The target, a helix-turn-helix domain-containing protein from Eubacteriales: MSINERFFKTLEEKGIKASEIAKALNVNNSIISAWKTRGTNPPIEYTVQICKLLGISIEYYITGKDSNELSDEEQELLNFYRQLPEKEQLRELGRLEARAEMFKGKLSESKIG

The starting minibinder: QRLRRLRRAARQLARLVRLFEAYRREYPPDDDDDDDDEAERREFRRFARILKPEFPEALRAALQ

Modelled complex:
Amino acid sequence: MSINERFFKTLEEKGIKASEIAKALNVNNSIISAWKTRGTNPPIEYTVQICKLLGISIEYYITGKDSNELSDEEQELLNFYRQLPEKEQLRELGRLEARAEMFKGKLSESKIG
Amino acid sequence: QRLRRLRRAARQLARLVRLFEAYRREYPPDDDDDDDDEAERREFRRFARILKPEFPEALRAALQ
């Protein structure tokens, strides 16, 4: 599935009209129609705006994979977790959960580390 | 921690390269004979600049 197909499929799924996209991107409706008719991808310059308008990730828009791509540190954490016996996995998960509950307000409020 | 910053920058760069490769499949060059390294580097810088709002910290270091 191309970016073009994914773009128009997402518009239909979410009930977003092409005119709303055209207005947000400051282009004529005919431009959006031409993308569909010609099967061309929207210009790459609009990618960040389109993804925000559609409510999808840039990775999904470009690749078509709904990957919750883990950062390298997140992947490393998962790798260590998987090396633990199951009993220890549950123990560490409980510890992590308790810590997350402690910092819940801080995560939603502060961006400063 | 300086090493943690370097690792984060490397991860973001790897993600950006993967996205660039997918982008080139979706937006192929007009001409099939594209062995011009300078043109590819220019395209990558343009691509990275467009995506900079999503990769702000490490790309600044990697693009310089």
């Amino acid at each position: 599935m191309s970016i073009n197909e994914r773009f128009f499929k997402t518009l239909e799924e979410k009930g977003i009209k092409a005119s709303e996209i055209a207005k947000a991107l400051n282009v004529n409706n005919s431009i959006i129609s031409a993308w569909k008719t010609r099967g061309t991808n929207p210009p790459i310059e609009y990618t960040v705006q389109i993804c925000k308008l559609l409510g999808i990730s840039i990775e999904y828009y470009i690749t078509g994979k709904d990957s919750n791509e883990l950062s390298d540190e997140e992947q490393e954490l998962l790798n260590f977790y998987r090396q633990l016996p199951e009993k220890e996995q549950l123990r560490e998960l409980g510890r992590l959960e308790a810590r997350a509950e402690m910092f819940k307000g801080k995560l939603s409020e502060s961006k400063i580390g | 921690q300086r090493l943690r910053r370097l690792r984060r920058a490397a991860r973001q760069l790897a993600r950006l390269v993967r996205l660039f490769e997918a982008y080139r499949r979706e937006y192929p060059p007009d001409d099939d004979d594209d062995d011009d390294d300078e043109a590819e580097r220019r395209e990558f810088r343009r691509f990275a600049r467009i995506l900079k709002p999503e990769f702000p910290e490490a790309l600044r270091a990697a693009l310089q």

The site on the target combines hydrophobic residues (Ile3, Ile44, Ile58 and Ile62), two acids (Glu45 and Glu59) and a loop from Asn41 to Pro43. The binder meets it with its first two helices and the loop between them. All structures and binding outcomes here are computed, not measured.

Each mutant is compared with the parent sequence, the best design so far, and its edits carry forward only if it takes over that role. Residues belong to the binder unless identified as the target's.

## Positions 4, 11 and 55

The first mutant changes arginine 4 to glutamate, arginine 11 to tyrosine and phenylalanine 55 to leucine. Arg4 has no steady contact, Arg11 grazes the target's Ser71 and Asp72, and Phe55 brushes its Glu59. True or false: predicted binding changes very little.

True. The binder shifts, and Tyr11 hydrogen-bonds to the backbone of the target's Ser67. Ala22 gains contact with the target's Ile62 while Phe47 loses it, so gains and losses may cancel.

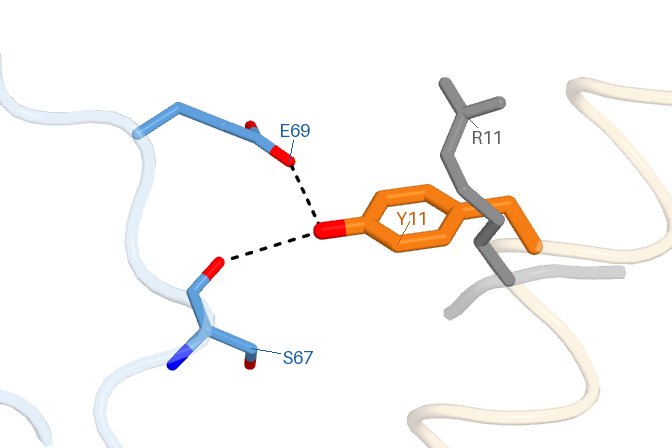
Arginine 11 to tyrosine near the target's Ser67 and Glu69, with the old side chain gray, the new one orange and target residues blue. Throughout, dashed lines are the polar contacts of just the one model drawn; some don't hold up in repeat predictions, and the text doesn't count them.

## Positions 4, 26 and 27

Next come arginine 4 to isoleucine, glutamate 26 to tyrosine and tyrosine 27 to methionine. Glu26 hydrogen-bonds to the target's Asn41 and Ile3 backbone. Tyr27 lies against the target's Ile3 and Asn41 through Ile44, bonding to its Pro42 backbone. Would you expect a destabilised complex?

Yes, that is the prediction, and no reliable pose emerges. Losing the acid and the ring's hydroxyl probably breaks this hydrogen-bond network.

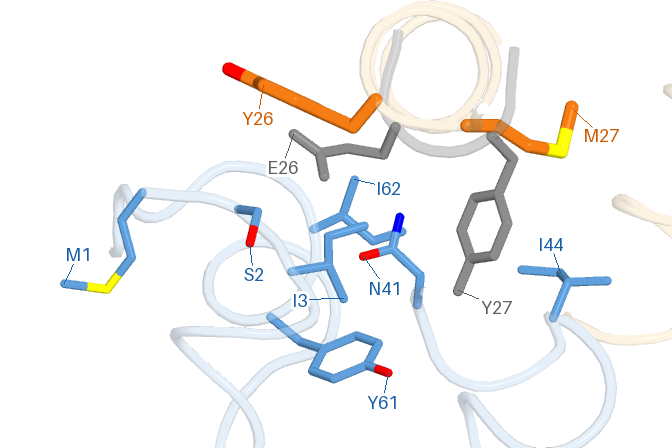
Glutamate 26 to tyrosine and tyrosine 27 to methionine, by the target's Ile3, Asn41 and Ile44.

## Positions 35, 52 and 61

Aspartate 35 to glycine, lysine 52 to alanine and alanine 61 to valine all alter residues without steady target contacts. Might this mutant bind more poorly?

No, binding should be similar. The replacements also stay clear of the target.

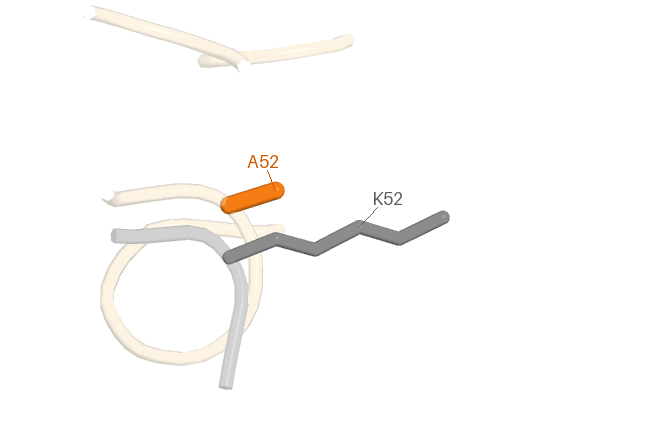
Lysine 52 to alanine, with no target residue nearby.

## Positions 26 and 54

Glutamate 26 to arginine reverses the charge beside the target's Ile3 and Asn41. Glutamate 54 to threonine shortens a side chain resting on the target's Ile58. Is affinity enhanced?

No, predicted affinity falls, and the binder's placement is uncertain. Arginine cannot accept a backbone hydrogen bond as glutamate can, though Thr54 may share the blame.

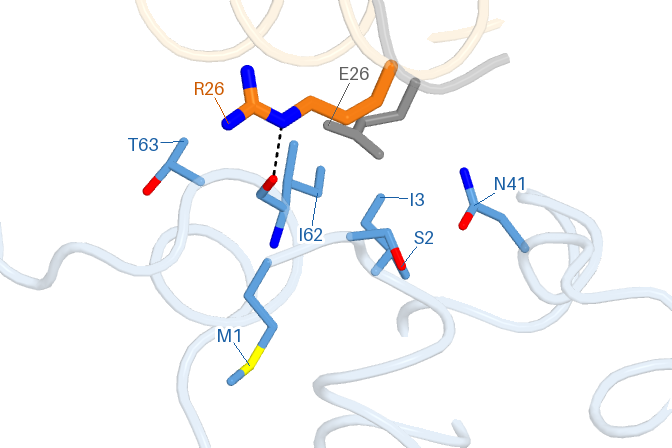
Glutamate 26 to arginine, near the target's Ser2, Ile3 and Asn41.

## Positions 11 and 26

Arginine 11 to glutamine, at the interface's edge, accompanies glutamate 26 to lysine, beside the target's Ile3 and Asn41. True or false: binding hardly changes.

False; computed binding deteriorates, with no dependable pose. Every mutant that replaces Glu26 has lost ground, which suggests that its carboxylate matters.

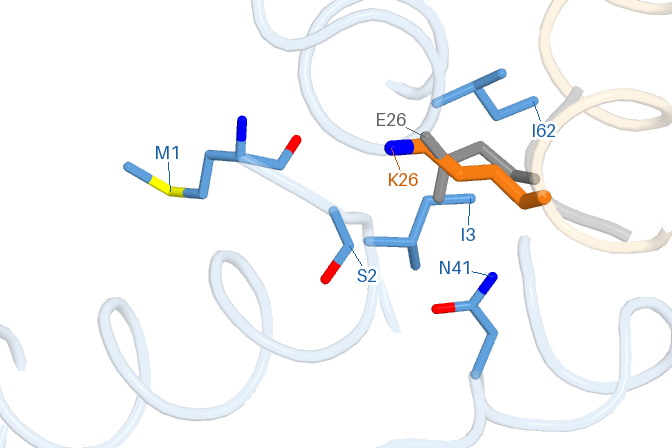
Glutamate 26 to lysine, near the target's Ser2, Ile3 and Asn41.

## Positions 6 and 40

Leucine 6 to alanine and glutamate 40 to valine fall in the first and second helices, neither in steady contact with the target. Would you expect them to destabilise the complex?

No, it is predicted to be more stable, and this becomes the parent sequence. Neither new residue engages the target, so contacts do not explain the gain.

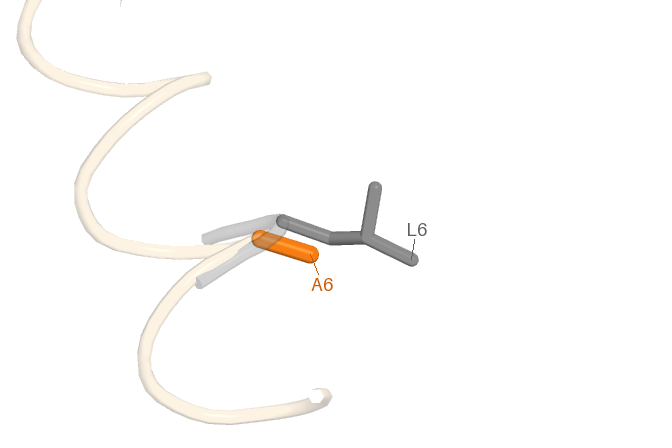
Leucine 6 to alanine, away from the target.

## Positions 7 and 50

Arginine 7 to lysine lies outside the interface, while isoleucine 50 to valine trims a residue nestled against the target's Ile44 and Glu45. Might binding be poorer?

Yes, poorer binding is expected. Val50 keeps the same neighbours but may fit them less snugly than isoleucine.

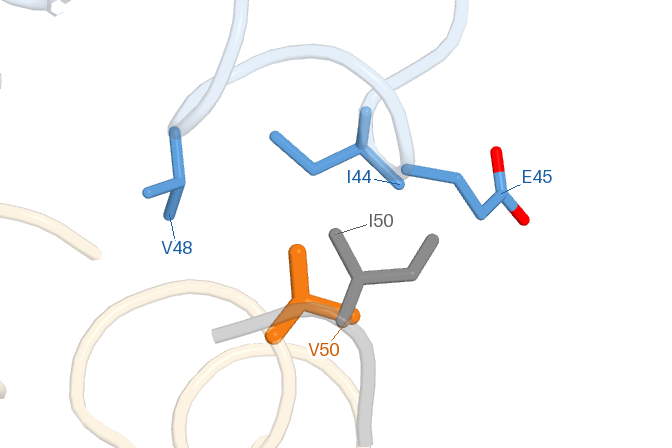
Isoleucine 50 to valine, beside the target's Ile44, Glu45 and Val48.

## Positions 14, 52 and 54

This mutant combines alanine 14 to proline, lysine 52 to glutamate and glutamate 54 to valine. Only Glu54 touches the target, at Ile58. Does affinity rise?

Yes, modelled affinity is enhanced, making this the parent sequence. Val54 keeps that contact, and a hydrocarbon plausibly suits isoleucine better than an acid does, though the edits are not tested separately.

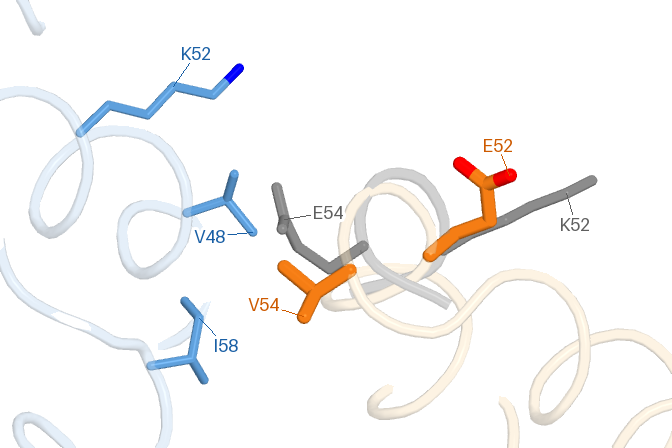
Glutamate 54 to valine and lysine 52 to glutamate, with the target's Val48, Lys52 and Ile58.

## Positions 51 and 53

Leucine 51 to asparagine and proline 53 to glycine alter residues that now sit against the target's Ile58 and Val48, respectively. True or false: binding barely changes.

False; predicted binding is far worse, and the pose is unresolved. A polar amide and a missing side chain probably leave this hydrophobic patch poorly covered.

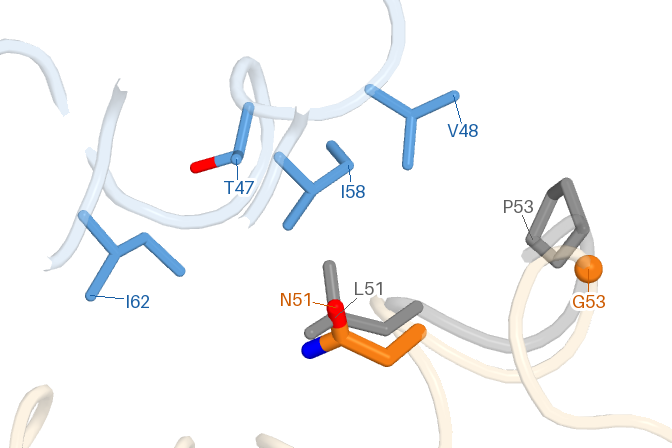
Leucine 51 to asparagine and proline 53 to glycine, by the target's Val48 and Ile58.

## Positions 27 and 53

Tyrosine 27 to histidine changes the ring on the target's Asn41–Pro43 loop, and proline 53 to tyrosine adds bulk by its Val48. Would you expect destabilisation?

Yes, the prediction is a large loss, with no trustworthy pose. Histidine, like methionine, lacks the hydroxyl that can reach the target's Pro42, and Tyr53 may fit poorly too.

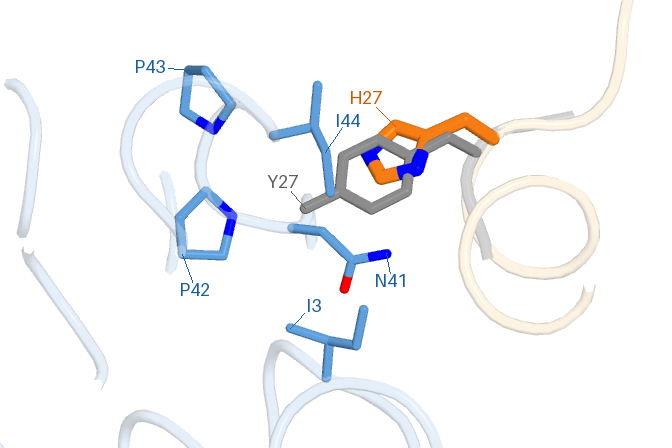
Tyrosine 27 to histidine, against the target's Ile3 and Asn41 through Ile44.

## Positions 17, 21 and 61

Valine 17 to arginine, glutamate 21 to valine and alanine 61 to valine involve no steady target contacts. Might this mutant bind more poorly?

No, it should bind better, and it becomes the parent sequence. The new residues make no lasting contacts either, leaving the cause unclear.

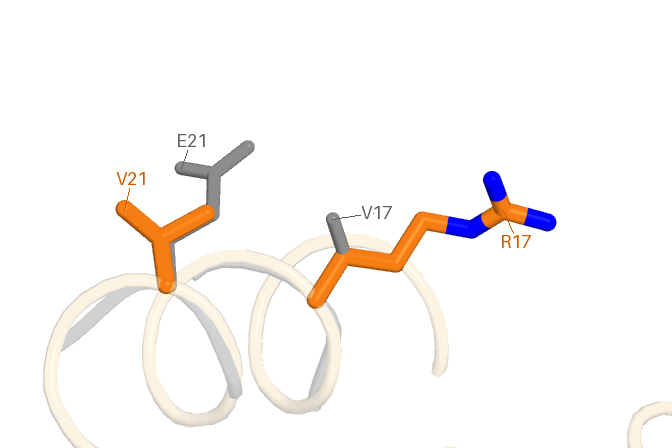
Valine 17 to arginine and glutamate 21 to valine, away from the target.

## Positions 57 and 62

Glutamate 57 to aspartate and alanine 62 to valine sit in the third helix, off the interface. Is affinity enhanced?

Yes, computed affinity improves, giving a new parent sequence. Neither replacement engages the target, so the effect may be indirect.

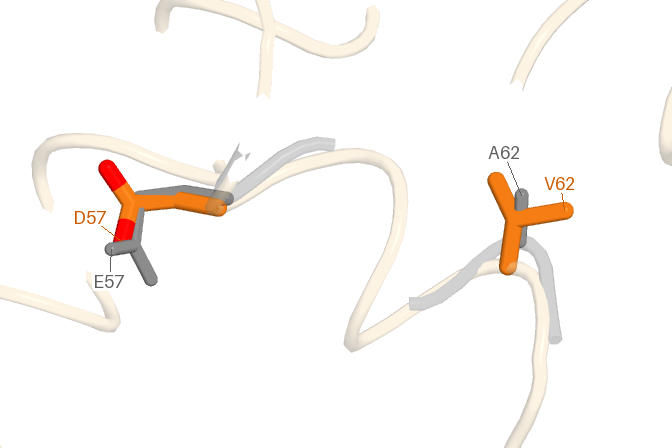
Glutamate 57 to aspartate and alanine 62 to valine, with no target residue nearby.

## Positions 14 and 50

Proline 14 to alanine reverses an earlier edit outside the interface. Isoleucine 50 to leucine moves a branch point beside the target's Ile44 and Glu45. True or false: binding stays much the same.

False; modelled binding deteriorates. Leu50 keeps its neighbours and Phe55 meets the target's Ile58, but Phe47 leaves its Ile62. Isoleucine's exact shape may matter, although losing Pro14 could contribute.

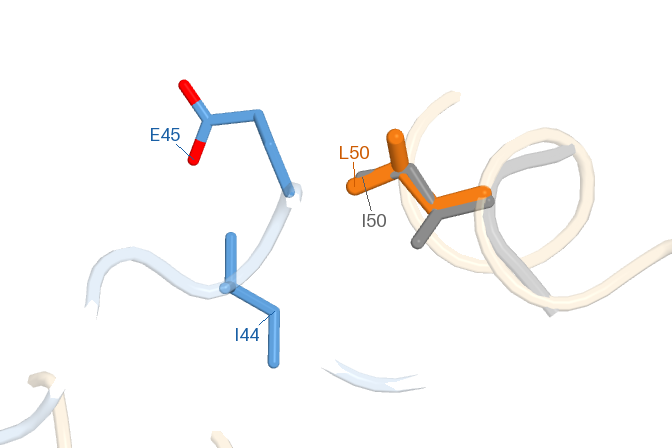
Isoleucine 50 to leucine, beside the target's Ile44 and Glu45.

## Positions 25 and 32

Arginine 25 to glutamate in the first helix joins aspartate 32 to proline in the following loop. Neither holds on to the target. Would you expect destabilisation?

No, predicted stability is about the same. Both new residues remain outside the interface.

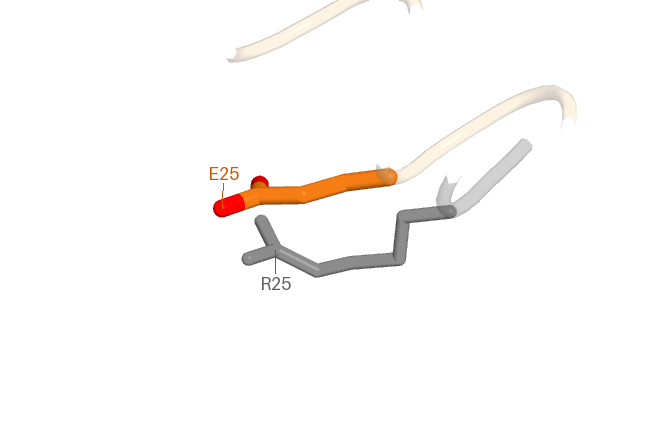
Arginine 25 to glutamate, away from the target.

## Positions 11, 46 and 55

The edits are arginine 11 to proline, arginine 46 to tryptophan and phenylalanine 55 to methionine. Arg11 now has no steady contact, Arg46 forms a salt bridge with the target's Glu45, and Phe55 brushes its Glu59. Might binding suffer?

Yes, weaker binding is expected. The binder shifts, Met55 loses touch, and Trp46 leans on the target's Ile44 and Glu45. That packing may not repay the lost charge pair, and Pro11 could disturb its helix.

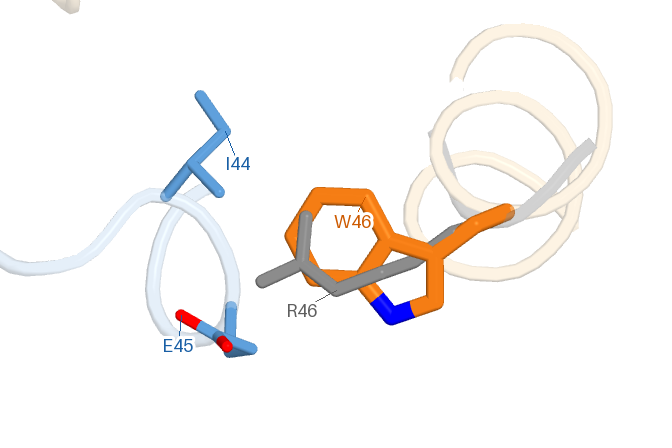
Arginine 46 to tryptophan, by the target's Ile44 and Glu45.

## Positions 46, 50 and 55

Arginine 46 to phenylalanine and isoleucine 50 to proline both alter partners of the target's Glu45, alongside phenylalanine 55 to isoleucine at the rim. Does affinity improve?

No, predicted affinity drops sharply, without a convincing pose. The salt bridge cannot form, and proline probably distorts the second helix.

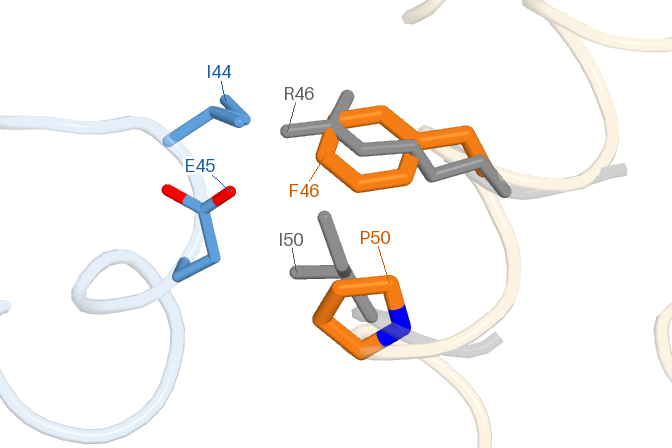
Isoleucine 50 to proline and arginine 46 to phenylalanine, by the target's Ile44 and Glu45.

## Positions 32 and 52

Aspartate 32 to proline returns, now with glutamate 52 to arginine. Neither residue steadily contacts the target. True or false: binding changes very little.

True, by prediction. Both stay off the interface, and position 52 appears to tolerate either charge.

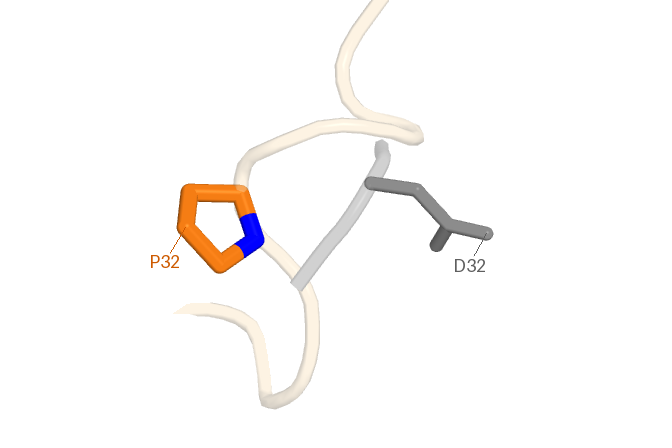
Aspartate 32 to proline, with no target residue nearby.

## Positions 15, 19 and 47

Here we have arginine 15 to leucine, leucine 19 to alanine and phenylalanine 47 to arginine. Arg15 forms a salt bridge with the target's Glu59, Leu19 touches its Glu59 and Ile62, and Phe47 covers its Ile44 and Ile62. Would you expect destabilisation?

Yes, the modelled complex is far less stable. Leu15 merely rests on the target's Glu59, Ala19 retains only its Ile62, and Arg47 disengages. The binder shifts, pulling Glu26 off the target's Ile3. Losing charge pairing and hydrophobic cover together probably outweighs the new contacts at Arg18 and Ala22.

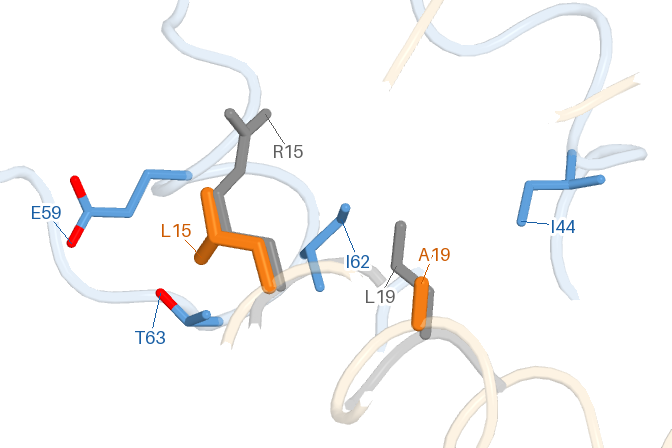
Leucine 19 to alanine and arginine 15 to leucine, near the target's Glu59 and Ile62.

## Positions 19, 50 and 51

Leucine 19 to serine, isoleucine 50 to leucine and leucine 51 to arginine affect residues facing the target's Ile62, Ile44 and Ile58, respectively, though Leu51 now touches only lightly. Might binding be poorer?

Yes, far poorer binding is expected, and no clear pose forms. A small polar group and a charge probably suit this greasy surface badly.

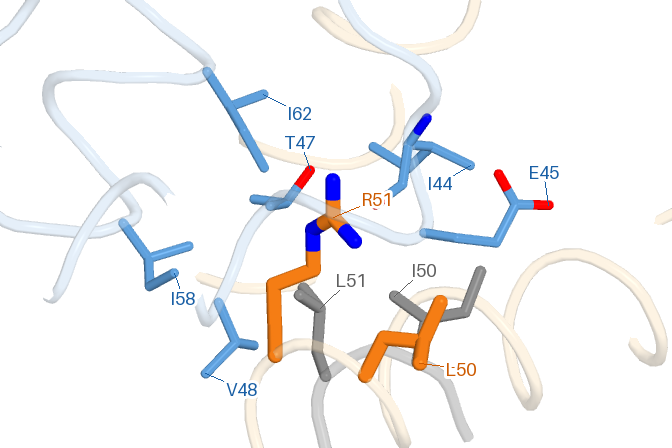
Isoleucine 50 to leucine and leucine 51 to arginine, by the target's Ile44, Val48, Ile58 and Ile62.

## What the target wants

The best design is the parent sequence last updated at positions 57 and 62: QRLRRARRAARQLPRLRRLFVAYRREYPPDDDDDDDDEAVRREFRRFARILEPVFPDALRVVLQ

It carries Ala6, Pro14, Arg17, Val21, Val40, Glu52, Val54, Asp57, Val61 and Val62, and is predicted to bind far better than the start, with a confidently modelled interface. Of these, only Val54 steadily touches the target, so contacts leave much of the gain unexplained.

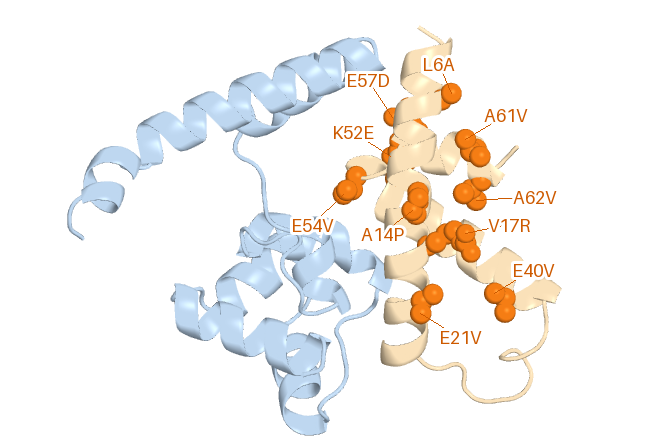
The final complex, with the target pale blue, the binder pale orange and side chains that differ from the start as orange spheres.

The predictions favor Glu26 and Tyr27 for hydrogen bonding to the target's Ile3, Asn41 and Pro42, and Arg15 and Arg46 opposite its Glu59 and Glu45. They favor hydrophobic cover from Leu19, Tyr23, Phe47 and Ile50 over the target's Ile44 and Ile62, with Pro53 on its Val48 and Val54 on its Ile58.

Because edits come in groups, the warnings are inferences. The predictions argue against replacing Glu26 or Tyr27, giving up either salt bridge, reshaping Ile50 or Pro53, shrinking Leu19, and putting polar or charged side chains at 19, 47 or 51.